The target was a Cullin domain-containing protein from Spirurina.

Target sequence: MGMCAGEETSLAANDVDCLSKLRVYRDYFEKRFIADTESYFANEAAEFIAANPVTEYMKKVEIRLKEEKERCDLHLHESTQDLLAKTLEEVLITKQLDLFQNEFGNLLESNKDSDLERMYTLCSRIENGLDELRVALEKQIARQGEAALDKIADVAVNVSIN

Starting minibinder sequence: FLDKLKALFEKAKESDDSEEIYEELRELYEEMKEEGADDEDIELMREAVDFVEENDLSPKEIAPILFMLYMSFEYRQRQR

In silico complex, binder last:
């Protein structure tokens, strides 16, 4: 039977077959799916941002992230699920961080608690996504002083109420 | 086409019959060619048929591939 030689030869052949299946899955099917996902959501985001307030865009991002996770979690390999989630976060949040940061001051002045919580949640998905929001908050508190604190008490009062 | 592809995905999740899944996938590929789909979409379906049959994939191994194909084609349709 040639057990020693046969085992080594058999292992090499099996390794090639496994690598071939994984490579085709990733290169032809997963890569195509991720690219099509990226293209679709980048276009939808651009169109929506052009026609709607940032607060409505944030609500739409929450909905889309939830919907795509629910559609896909039970049907795809975990690594593909992770890649999909990262793709959506990049397209819908990371690429729009300047937009969120520019709107943050308006939300603070308006006591828009739910919009502030939503922005915090979305940006926290991104590494360092909250850094510029913290800087902007510190600047606003310093500028407005005690008399203006009634208008920005949302940050402090919201924490105490929640 | 998309309805049939989704139905095949659902069948693959529950089926033990690989040959039935292979036959239906081939039929969808031929339907796509007869309807004059984009060459890129036809090539992707051909690659799927070839991969599934050459590697003797079980229905459970085929199902995630069908789902990704369905999602890609659905996204492309939404953009049209």
């Amino acid at each position: 039977m040639g057990m020693c030689a046969g085992e080594e030869t058999s292992l090499a052949a099996n390794d090639v077959d496994c690598l071939s299946k994984l490579r085709v899955y990733r290169d032809y099917f997963e890569k195509r799916f991720i690219a099509d996902t990226e293209s679709y959501f980048a276009n939808e985001a651009a169109e929506f941002i052009a026609a709607n307030p940032v607060t409505e865009y944030m609500k739409k991002v929450e909905i889309r992230l939830k919907e795509e996770k629910e559609r896909c979690d039970l049907h795809l390999h975990e690594s593909t699920q992770d890649l999909l989630a990262k793709t959506l976060e990049e397209v819908l949040i990371t690429k729009q961080l300047d937009l969120f940061q520019n709107e943050f001051g308006n939300l603070l002045e308006s006591n828009k608690d739910s919009d502030l919580e939503r922005m915090y949640t979305l940006c926290s998905r991104i590494e360092n996504g909250l850094d510029e929001l913290r800087v902007a908050l510190e600047k606003q508190i310093a500028r407005q002083g005690e008399a203006a604190l009634d208008k920005i008490a949302d940050v402090a009062v919201n924490v105490s109420i929640n | 086409f998309l309805d049939k592809l989704k139905a095949l995905f659902e069948k693959a999740k529950e089926s033990d019959d690989s040959e039935e899944i292979y036959e239906e996938l081939r039929e969808l590929y031929e339907e796509m060619k007869e309807e004059g789909a984009d060459d890129e979409d036809i090539e992707l379906m051909r690659e799927a048929v070839d991969f599934v049959e050459e590697n003797d994939l079980s229905p459970k191994e085929i199902a995630p591939i069908l789902f990704m194909l369905y999602m890609s084609f659905e996204y492309r349709q939404r953009q049209r």

All structures and outcomes were computed predictions, and none was measured in a laboratory.

## Mutant 1: positions 64 and 68

The binder's P changed to K at position 64, and M to Q at position 68. P64 had grazed target H75 and L76, while M68 had nestled among target Y25, F29, E30, F33 and L76.

The mutant was predicted to weaken binding greatly, so the starting design remained the parent. Q68 kept only target L76, and K64 just brushed target H75. A polar amide probably suited this largely aromatic patch poorly, although neither mutation was tested alone.

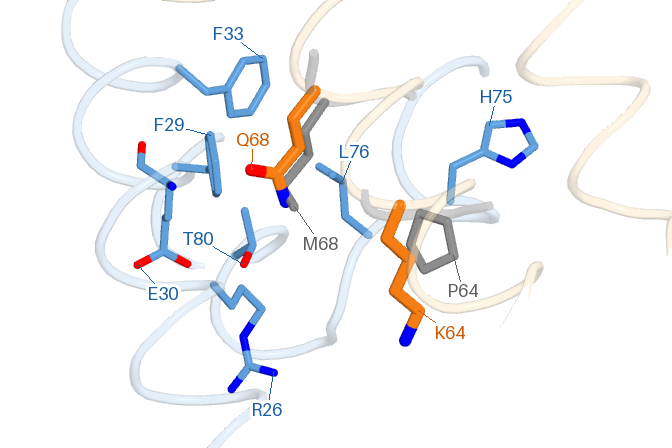
M to Q at position 68 and P to K at position 64 near target F29, F33, H75 and L76, with old side chains gray, new ones orange and target residues blue. These views use one predicted model apiece and draw its polar contacts as dashes; only those that persist from model to model count as bonds in the text.

## Mutant 2: positions 40 and 75

E became K at position 40, and Y became L at position 75. E40 had scarcely reached target R32. Y75 had lain against target D36, T37, Y40 and F41 and hydrogen-bonded to target E68.

This pair underperformed in silico and was dropped. K40 stayed marginal, and L75 touched only target T37 and Y40, suggesting that leucine could not replace tyrosine's broad ring and hydroxyl.

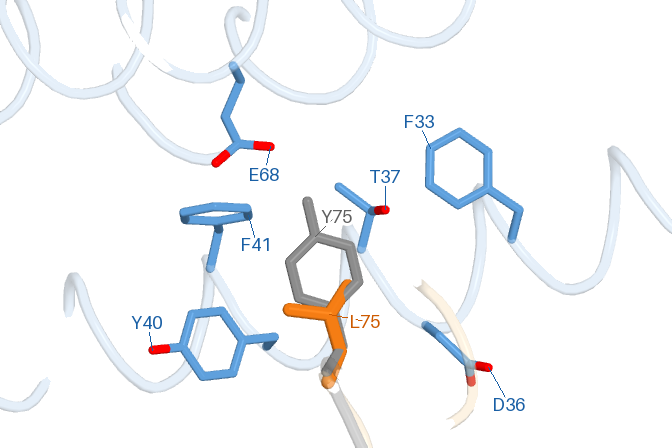
Y to L at position 75, with target D36, T37, Y40, F41 and E68.

## Mutant 3: position 13

K changed to R at position 13, where the lysine had lightly touched target H75.

Predicted binding was essentially unchanged, and the parent stayed. Arginine made the same faint contact, as might be expected when one long, positive side chain replaced another at the periphery.

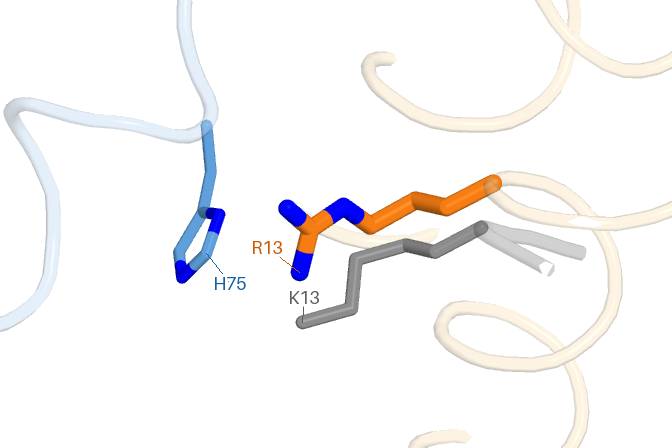
K to R at position 13, beside target H75.

## Mutant 4: positions 44 and 47

The mutations were L to I at position 44 and E to Y at position 47, both in the binder's third helix. L44 had rested on target F29 and R32, and E47 on target Y28.

The mutant outperformed the parent in silico and replaced it. I44 kept leucine's partners, while Y47 spread across target V24, Y28 and F29. Wider coverage of this hydrophobic surface may have helped, but the gain belonged to the pair.

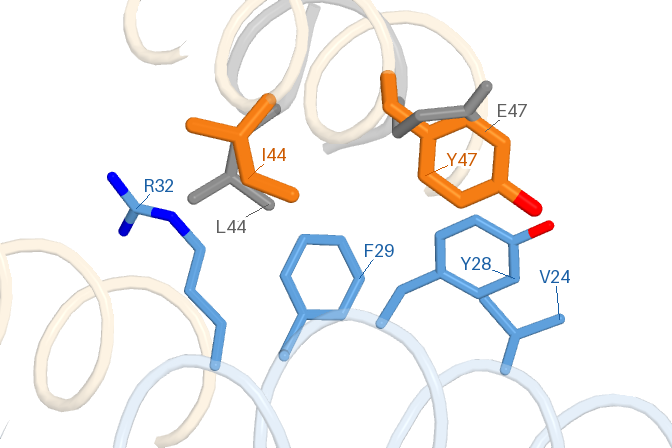
L to I at position 44 and E to Y at position 47, with target V24, Y28, F29 and R32.

## Mutant 5: position 67

In the binder's fourth helix, F became L at position 67. The ring had contacted target C72, H75 and L76.

The mutation was predicted to strengthen binding and was carried forward. L67 retained target H75 and L76, while binder P64 settled onto target L76 and binder M71 onto target C72. The smaller, still hydrophobic side chain probably let its neighbors sit closer to the target.

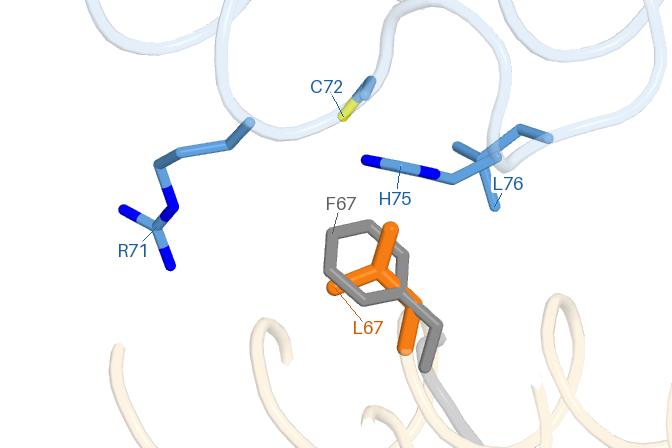
F to L at position 67, with target R71, C72, H75 and L76.

## Mutant 6: positions 64 and 75

P changed to H at position 64, and Y to N at position 75. P64 had leaned on target L76, and Y75 had engaged target D36, T37, Y40, F41 and E68.

Binding was predicted to be severely impaired, and the parent was retained. The mutant could not be placed reliably on the target, so no contacts could explain the result. Loss of the large ring at 75 was one plausible cause.

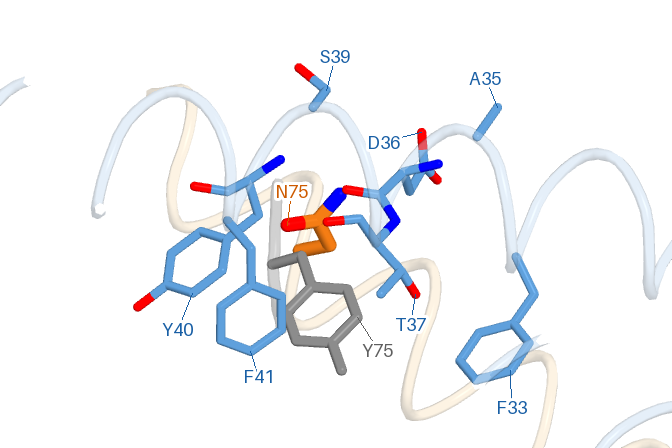
Y to N at position 75, overlaid on the parent's pose, near target D36, T37, Y40 and F41.

## Mutant 7: positions 51 and 78

F became M at position 51, and R became A at position 78. F51 had touched target K21, V24 and F29. R78 had lain against target Y40 and hydrogen-bonded to it, close to the positive target R71.

The combination was predicted to improve binding and became the parent. M51 covered target V24, Y28 and F29, and A78 still met target Y40. Binder E61 and P64 gained target K21 and Y25, respectively, although binder D41 lost its salt bridge to target R32 and binder I44 left target F29. Methionine's flexibility, relief of charge repulsion, or both could have contributed.

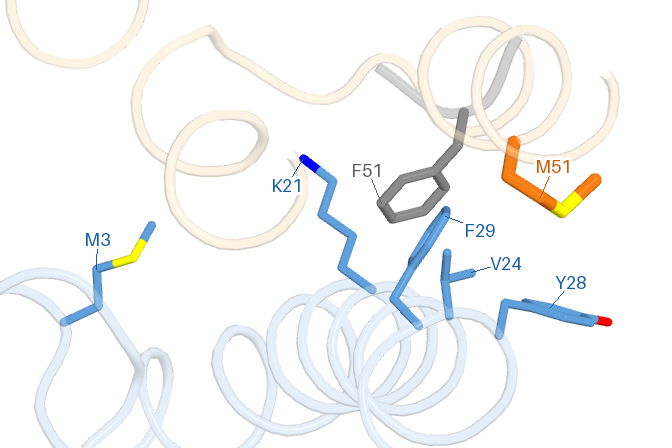
F to M at position 51, with target K21, V24, Y28 and F29.

## Mutant 8: position 55

N changed to L at position 55, where asparagine had only skimmed target S20, K21 and V24.

The mutant roughly matched the parent in silico and was not kept. L55 rested on target K21 and V24. Target F29 gained binder I44, Y47 and L69 but lost binder M51, so the rearrangements may have offset one another.

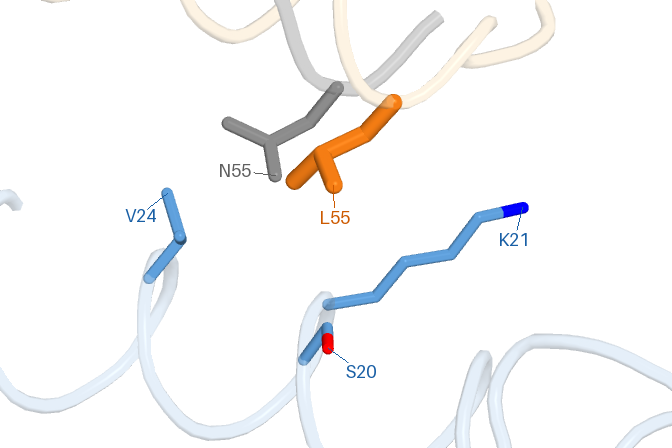
N to L at position 55, with target S20, K21 and V24.

## Mutant 9: positions 47 and 67

Y became W at position 47, and L became T at position 67. Y47 had contacted target Y28 through packing and a hydrogen bond, and L67 had sat against target H75 and L76.

The mutant underperformed by a wide margin in silico and was discarded. W47 hardly reached target Y28, whereas T67 kept both partners. The lost tyrosine interactions or threonine's smaller, more polar surface could have been responsible. New hydrogen bonds from binder K13 to target H75 and the L74 backbone did not compensate.

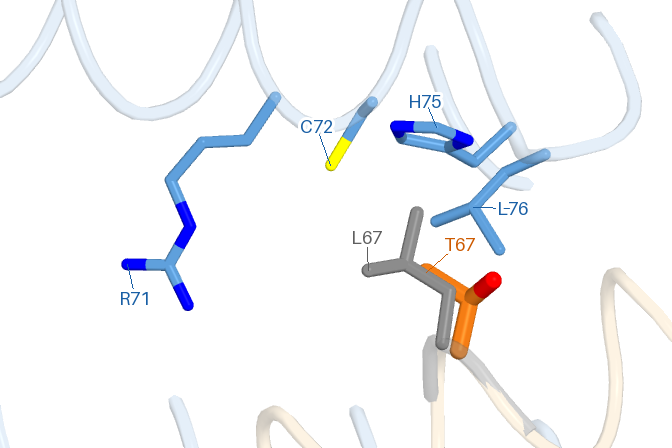
L to T at position 67, with target R71, C72, H75 and L76.

## Mutant 10: positions 9 and 75

The mutations were F to K at position 9 and Y to F at position 75. F9 had touched target H75, and Y75 had spanned target D36, T37, Y40 and F41 while hydrogen-bonding to target E68.

Together they were predicted to weaken binding sharply, and neither was kept. K9 found no stable partner. F75 lost target D36 and the hydrogen bond, and binder P64 and I65 left target Y25. Either the missing ring at 9 or the missing hydroxyl at 75 might have mattered.

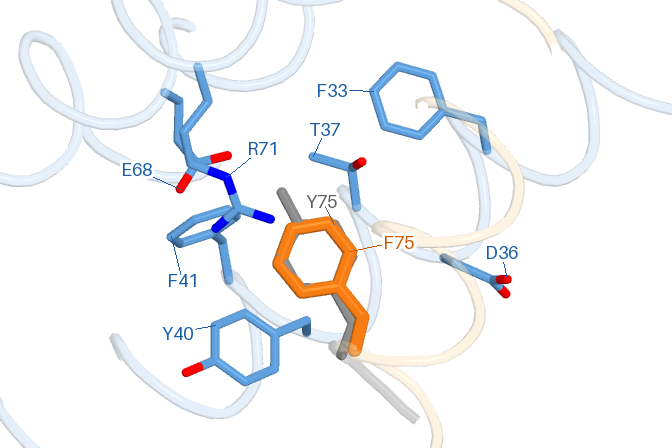
Y to F at position 75, with target D36, T37, Y40, F41 and E68.

## Mutant 11: position 44

I changed to K at position 44, where isoleucine had pressed against target R32.

The mutation was predicted to impair binding and was rejected. K44 formed a salt bridge with target D36, but binder R76 lost both its bridge and its packing with that residue. Lysine apparently displaced an existing partner while giving up isoleucine's nonpolar contact.

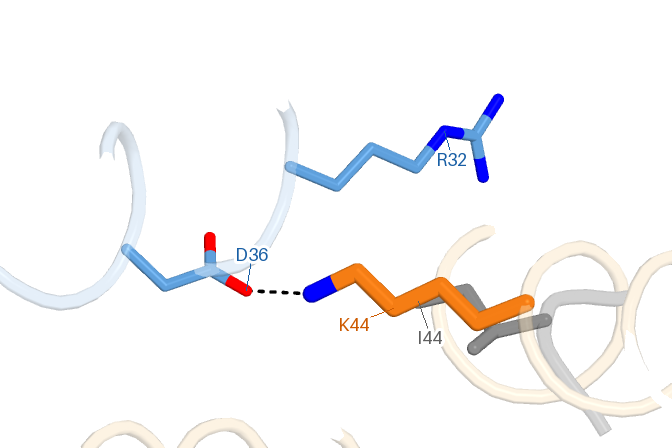
I to K at position 44, with target R32 and D36.

## Mutant 12: positions 44 and 55

I became M at position 44, and N became Y at position 55. I44 had contacted target R32, and N55 had grazed target S20, K21 and V24.

Predicted binding hardly moved, leaving the parent in place. M44 preserved the contact with target R32, and Y55 lay on target S20 and K21. Binder L57 and E61 lost target K21, however, suggesting an exchange of contacts with little net benefit.

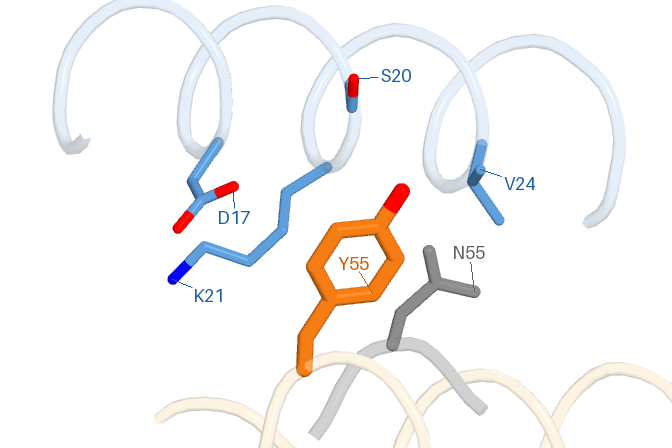
N to Y at position 55, with target D17, S20, K21 and V24.

## Mutant 13: position 78

A changed to G at position 78, whose methyl group had touched target Y40.

In silico the two designs performed about equally, and alanine stayed. G78 barely reached target Y40, and binder Q79 lost target S39 and Y40. Binder R80 may have compensated by meeting target Y40 and forming a salt bridge with target E67, despite approaching the positive target R64.

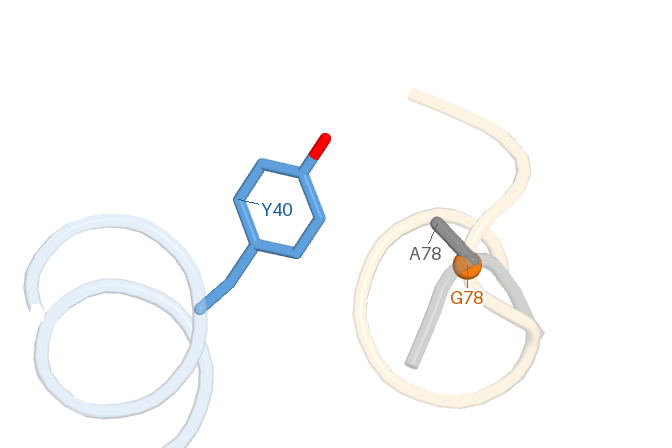
A to G at position 78, beside target Y40.

## Mutant 14: positions 47 and 64

Y reverted to E at position 47, and P became A at position 64. Y47 had hydrogen-bonded to target Y28, and P64 had rested on target Y25 and L76.

No clear change in binding was predicted, so the parent stood. E47 made a salt bridge with target R32, while A64 had only glancing contacts. Binder N55 and L57 reached target L22 and L19, respectively. The new bridge and shifted packing perhaps balanced the losses.

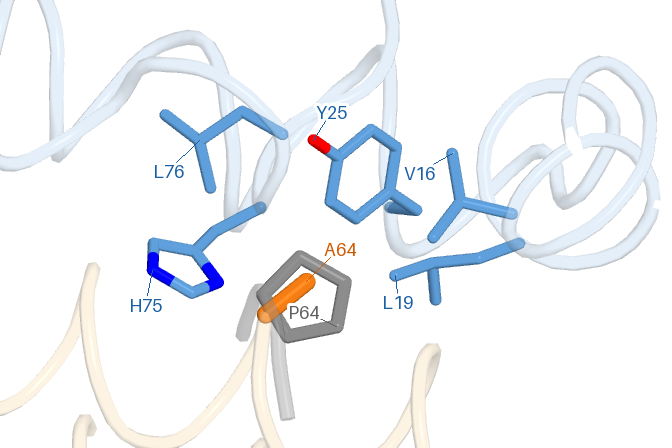
P to A at position 64, with target V16, L19, Y25, H75 and L76.

## Mutant 15: positions 47 and 75

Y changed to F at position 47, and Y to L at position 75. Besides packing against the target, these tyrosines had hydrogen-bonded to its Y28 and E68, respectively.

The mutant underperformed in silico and was set aside. F47 contacted target Y28 and F29, and L75 contacted target D36, T37 and Y40 but not F41. Both hydrogen bonds were gone. The resemblance to mutant 2 pointed toward position 75 without isolating it.

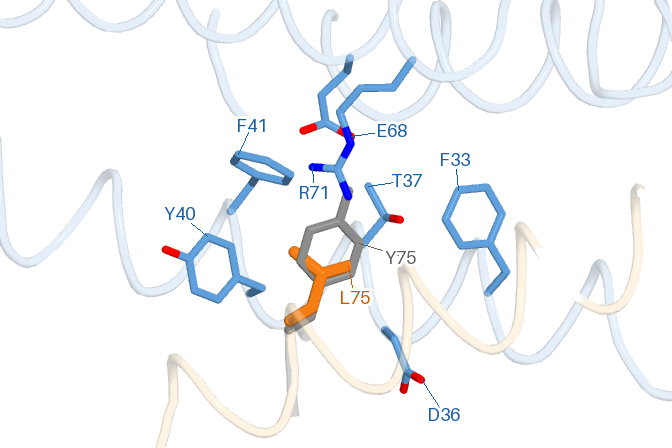
Y to L at position 75, with target D36, T37, Y40, F41 and E68.

## Mutant 16: position 13

K became Q at position 13, where the parent's lysine had lain against target H75.

The mutation was neutral in silico and was not adopted. Q13 hydrogen-bonded to the same histidine, apparently an even trade for lysine's packing.

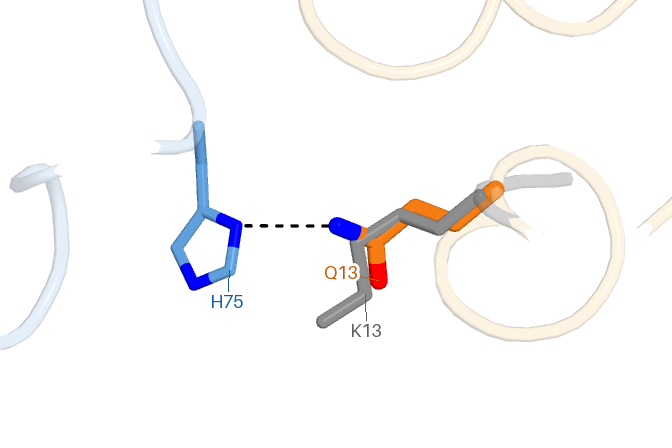
K to Q at position 13, beside target H75.

## What the predictions favored

Mutant 7 was the best design overall and far outperformed the starting design in silico. It carried L to I at position 44, E to Y at position 47, F to M at position 51, F to L at position 67 and R to A at position 78.

Final sequence: FLDKLKALFEKAKESDDSEEIYEELRELYEEMKEEGADDEDIEIMRYAVDMVEENDLSPKEIAPILLMLYMSFEYRQAQR

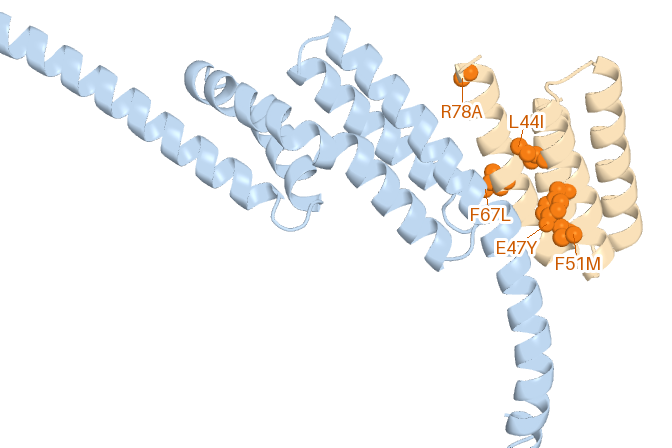
The final complex, with the target pale blue, the binder pale orange and side chains differing from the start as orange spheres.

The predictions favored an interface carried mainly by the binder's fourth helix. Hydrophobic M68 sat among target Y25, F29, F33 and L76, and binder Y75 offered a ring to target Y40 and F41 and a hydroxyl to target E68. Every mutant replacing either underperformed, though always alongside a second mutation. Facing target H75 and L76, position 67 did better with leucine than with phenylalanine.

On the third helix, the favored design placed nonpolar I44 against target R32, Y47 against target Y28, and flexible M51 over target V24, Y28 and F29. A small residue sufficed at binder position 78, and positions 13 and 55 tolerated the substitutions tried.

The predictions argued against lysine at 44, where it seemed to compete for target D36. Less directly, the paired mutations cautioned against polar side chains at binder positions 9, 67 and 68, tryptophan at 47, lysine or histidine at 64, and giving up tyrosine at 75.